Researcher: The target is RNA polymerase II C-terminal domain phosphatase-like 3 (CPL3) from Arabidopsis thaliana, and the binder is a 120-residue nanobody.

Target sequence: FASQKLSLVLDIDHTLLNSAKFNEVESRHEEILRKKEEQDREKPYRHLFRFLHMGMWTKLRPGIWNFLEKASKLYELHLYTMGNKLYATEMAKLLDPKGVLFNGRVISKGDDGDPLDGDERVPKSKDLEGVMGMESSVVIIDDSVRVWPQHKMNLIAVERYLYFPCSRRQFGLLGPSLLEL

Starting nanobody: EVQLVESGGGLVQPGGSLTLSCAASGFTFSEEWLAWYRQAPGKKRELVAGIFSGGSTNYDDSVKGRFTISRDNAKNSVYLQMNSLRAEDTAVYYCARTETSTGEGDTEVWGQGTLVTVSS

What is the site like?

Modeller: All structures and binding outcomes here are computer predictions, not measurements. Numbering runs sequentially along each chain shown, without an antibody scheme. The site has a largely hydrophobic patch, CPL3's M54, M56, L86 and Y87, with charged residues around it. Nanobody W33 in CDR1 lies against that patch, while E32 pairs with target K21 and framework Y37 hydrogen-bonds to target D111.

Researcher: What does the nanobody substitution F52H, in CDR2, do?

Modeller: Predicted affinity decreases sharply. The phenylalanine rests against target H53, M54, L86 and E90, whereas the histidine variant has no reliable placement. A smaller, more polar ring probably covers the methionine and leucine less well.

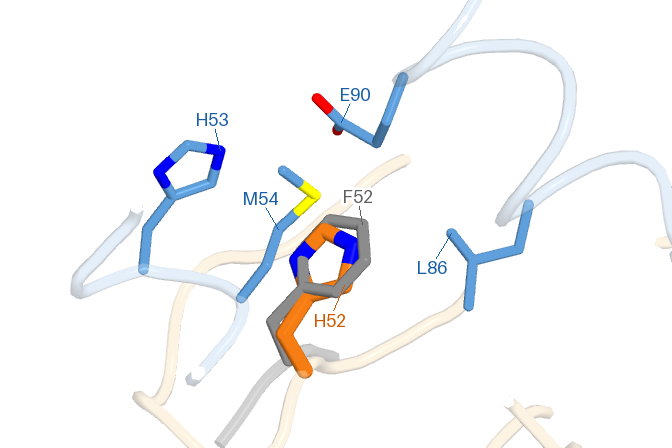
F52H beside target H53, M54, L86 and E90, with the old side chain gray, the new one orange and target residues blue. The close-ups each come from a single predicted structure, whose polar contacts are dashed; the description keeps to bonds found in a majority of the models.

Researcher: And F52N at the same position?

Modeller: It scores far below the parent sequence, and its binding geometry is uncertain. Asparagine's short amide presumably cannot replace the broad surface that phenylalanine offers target M54 and L86.

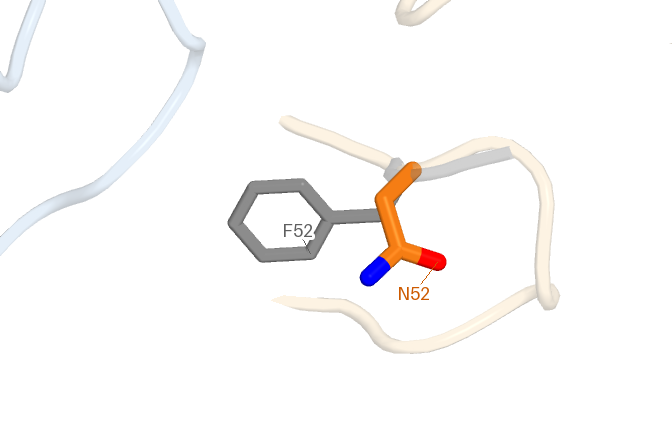
F52N, with the old binder laid onto the new pose and no target residue near enough to draw.

Researcher: How does E99D in CDR3 fare?

Modeller: Predicted binding is essentially unchanged. The glutamate only grazes target K21, while the shorter aspartate forms a salt bridge with it. The nanobody also shifts: its T100 replaces S101 against target M56, and its T102 reaches target H14 and S19. These rearrangements bring no net benefit, so E99 stays.

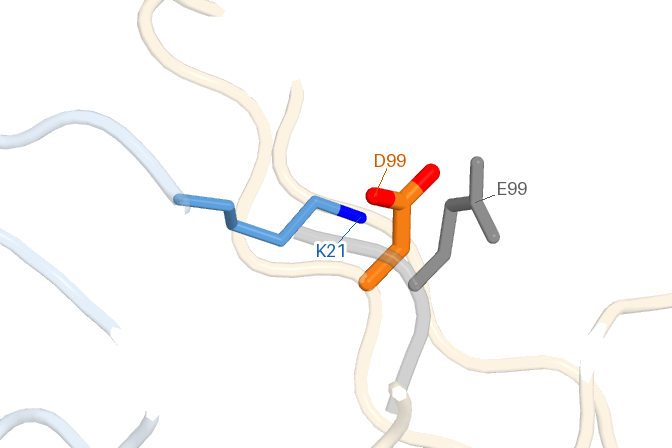
E99D shown with target K21.

Researcher: What about F52Y in CDR2?

Modeller: The modelled interaction gets stronger. Tyrosine keeps the ring's packing against target H53, M54, L86 and E90, and adds hydrogen bonds to E90 and the L86 backbone. Elsewhere, nanobody R45 gains contact with target G113, and the backbone of nanobody E99 bonds to target N84. The likely advantage is a hydroxyl that finds partners without sacrificing aromatic surface. F52Y joins the parent sequence.

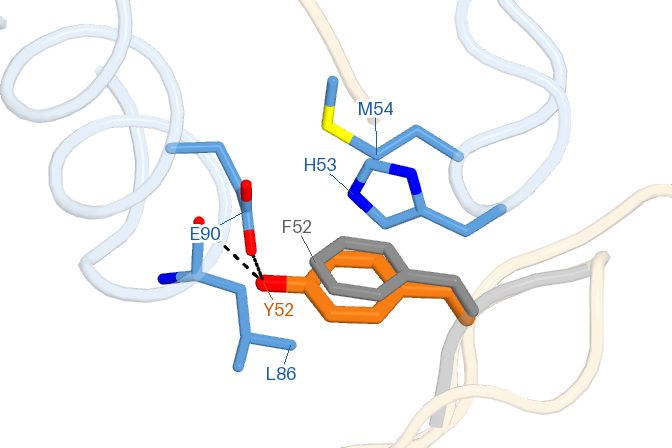
F52Y among target H53, M54, L86 and E90.

Researcher: What happens with S101I in CDR3?

Modeller: Predicted binding is greatly reduced. In the current parent, the serine sits against target S19 and Y87; with isoleucine, no dependable complex emerges. A bulkier, branched side chain may fit poorly there or disturb the loop.

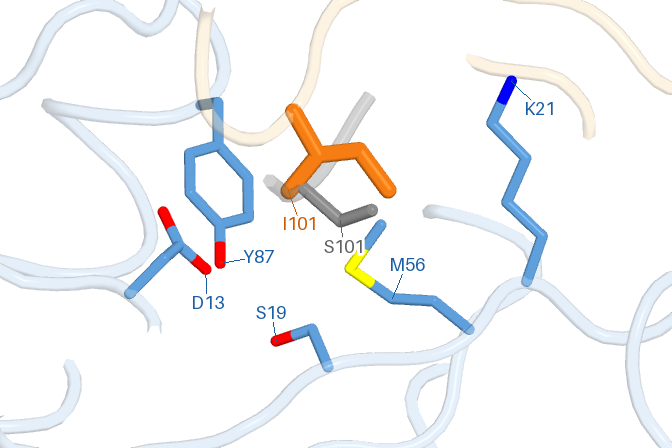
S101I with target D13, S19, K21, M56 and Y87.

Researcher: How does A35F in CDR1 compare?

Modeller: This variant scores far below the parent sequence. The alanine just brushes target L86, and the phenylalanine variant cannot be placed with confidence. Light contact need not mean spare room: a large ring could crowd the interface or neighbouring nanobody side chains.

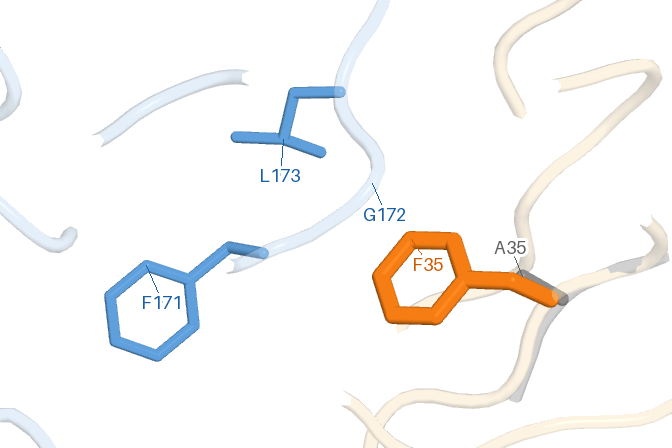
A35F with target F171, G172 and L173, the old binder overlaid on the new pose.

Researcher: Back in CDR3, what does S101D give?

Modeller: A much weaker modelled interaction. Serine's fit against target S19 and Y87 gives way to an uncertain arrangement. Burying a charge could be costly, but since isoleucine also fares badly, the simpler inference is that this position favors a small residue. S101 stays.

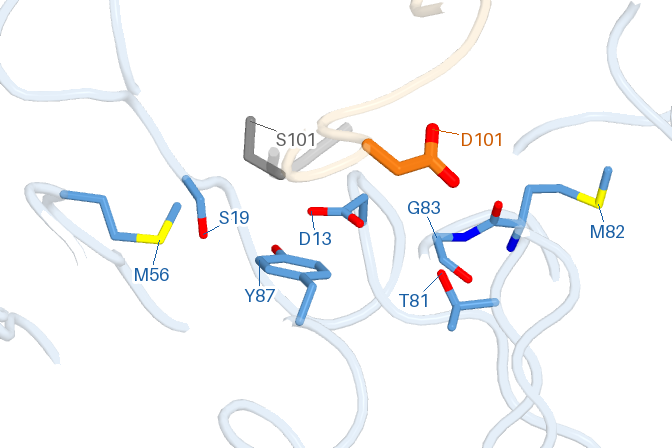
S101D with target residues including D13, S19, M56 and Y87.

Researcher: And D106Y, further along that loop?

Modeller: Predicted affinity increases substantially. The aspartate hardly reaches target K124, whereas tyrosine packs against target V122. Other loop contacts change too: nanobody T98 takes over from E99 in bonding to target N84, and the G103 backbone bonds to target Y87, although nanobody E104 comes near the like-charged target D13. The gain could reflect new packing, a better-seated loop or the removal of a negative charge near an acidic stretch of CPL3. D106Y is carried forward alongside F52Y.

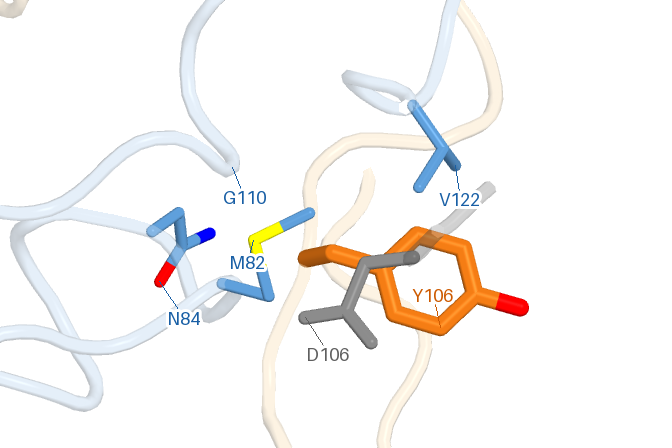
D106Y with target M82, N84, G110 and V122, the old binder overlaid on the new pose.

Researcher: What is the effect of E108W, also in CDR3?

Modeller: The modelled interaction gets far weaker. The glutamate uses its backbone to hydrogen-bond with target R121, and the tryptophan variant has no trustworthy pose. The bulky indole may upset this end of the loop, though the lost charge could also matter.

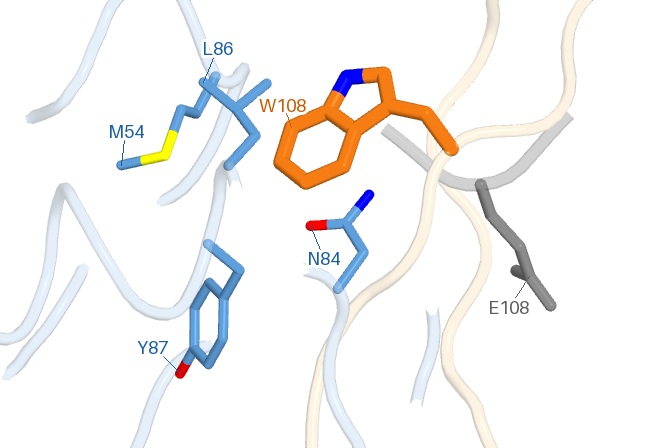
E108W with target M54, N84, L86 and Y87, the old binder superimposed on the new pose.

Researcher: How about Y52K in CDR2?

Modeller: Predicted affinity decreases steeply. Tyrosine supplies both packing and hydrogen bonds around target L86 and E90. Lysine might seem a partner for that glutamate, but no convincing complex results. Together with histidine and asparagine, it suggests that the six-membered aromatic ring is what matters most. Y52 stays.

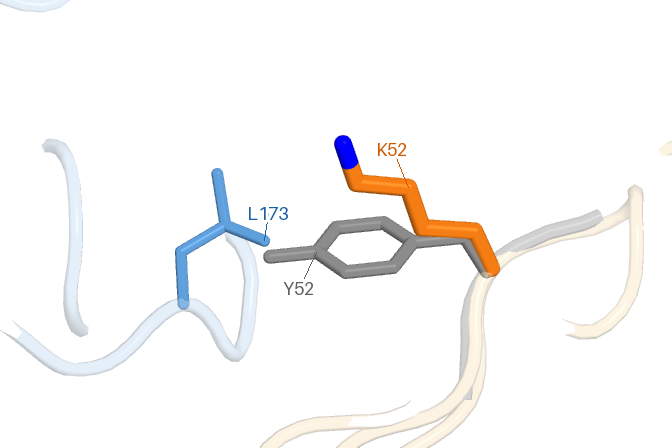
Y52K with target L173, the old binder laid onto the new pose.

Researcher: Where does E108D in CDR3 rank?

Modeller: It scores above the parent sequence. Aspartate preserves both the charge and the backbone hydrogen bond to target R121. The differences lie elsewhere: nanobody E104 gains packing against target G83 and Y87, while nanobody R45 loses packing on target G113 and T102 loses a backbone bond to target Q170. The shorter side chain may help the loop settle, but its own contact doesn't explain the gain. E108D is kept.

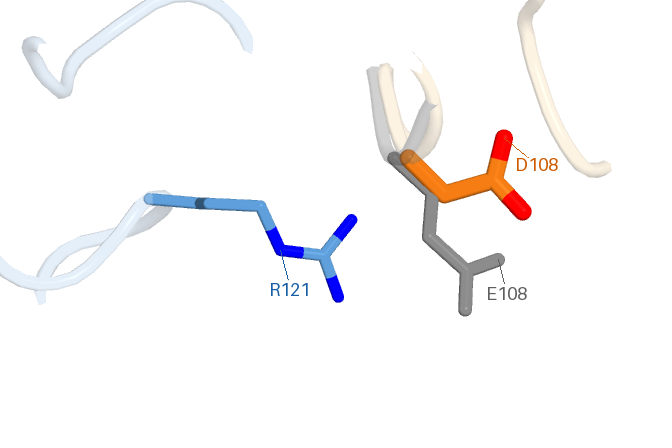
E108D shown with target R121.

Researcher: What does T102K do in that loop?

Modeller: It leaves predicted binding about the same. Lysine leans on target Q170, as threonine does. Among other changes, nanobody D60 gains a salt bridge to target K85, while nanobody E104 loses hydrogen bonds to target T81 and G83. Gains and losses may cancel, and T102 is retained.

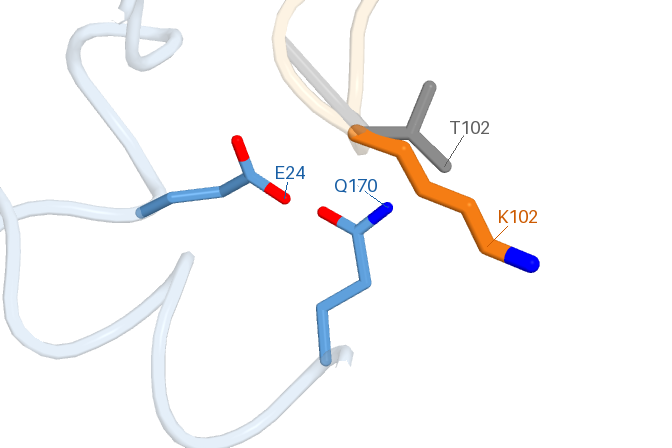
T102K with target E24 and Q170.

Researcher: And the CDR3 charge reversal E104R?

Modeller: The variant scores roughly level with the parent sequence. Glutamate hydrogen-bonds to target T81 and the G83 backbone and packs against Y87, but sits near the negative target D13. Arginine gives all that up and merely skims target M56 and Q170, while nanobody E31 and T100 engage target K21. Relieved repulsion and new contacts plausibly offset the lost bonds. E104 remains.

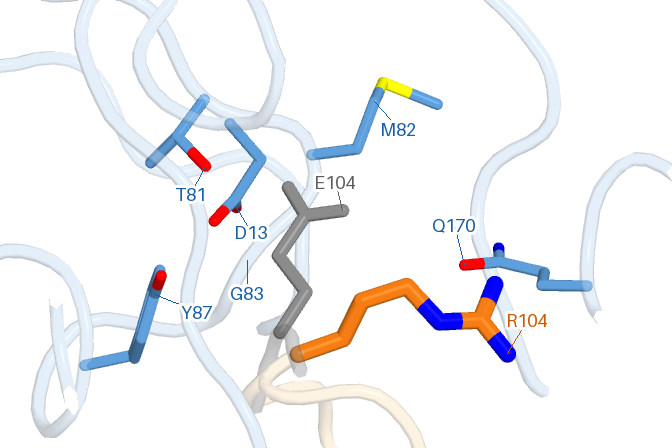
E104R with target D13, T81, M82, G83, Y87 and Q170.

Researcher: How does Y106R, in the same loop, fare?

Modeller: Predicted affinity holds about steady. In this parent, tyrosine makes only glancing contact with target M82, G83, N84 and G110. Arginine packs against target M82 and forms a salt bridge with target D114, without an overall advantage. That such different residues perform alike suggests the earlier gain owes much to removing aspartate. Y106 stays.

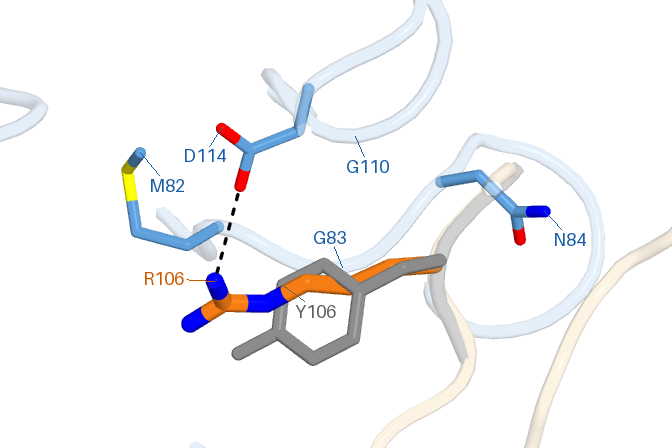
Y106R with target M82, G83, N84, G110 and D114.

Researcher: Which design comes out best overall?

Modeller: The F52Y/D106Y/E108D variant, which scores far above the start and has a confidently predicted interface.

Its sequence: EVQLVESGGGLVQPGGSLTLSCAASGFTFSEEWLAWYRQAPGKKRELVAGIYSGGSTNYDDSVKGRFTISRDNAKNSVYLQMNSLRAEDTAVYYCARTETSTGEGYTDVWGQGTLVTVSS

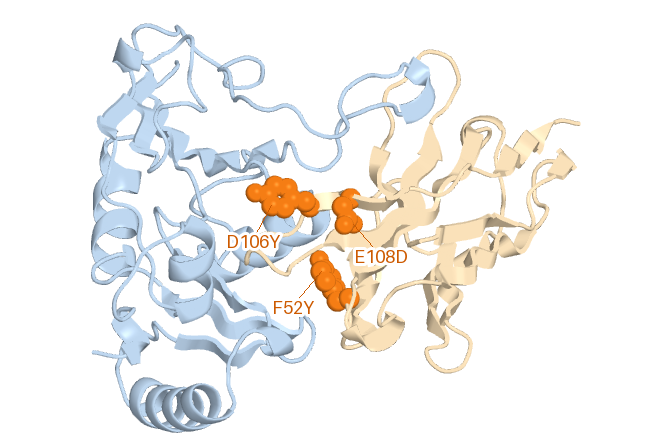
The whole final complex, with the target pale blue, the binder pale orange and the F52Y/D106Y/E108D side chains as orange spheres.

Researcher: So what does this target want from a binder?

Modeller: The predictions favor aromatic coverage of the patch around target M54 and L86. Nanobody W33 contributes, though no variant tests it, and position 52 does best with tyrosine, whose hydroxyl also reaches target E90. Around them, nanobody E32 and Y37 make polar contacts with target K21 and D111, and nanobody T98, G105 and T107 hydrogen-bond to target N84; these positions are likewise untested.

In CDR3, the preference is for a small serine at 101, tyrosine or arginine over aspartate at 106, and a short acidic side chain at 108. Positions 99, 102 and 104 tolerate the substitutions tried, and an extra salt bridge doesn't by itself ensure better predicted binding. The predictions argue against histidine, asparagine or lysine at 52, isoleucine or aspartate at 101, and large rings at 35 or 108.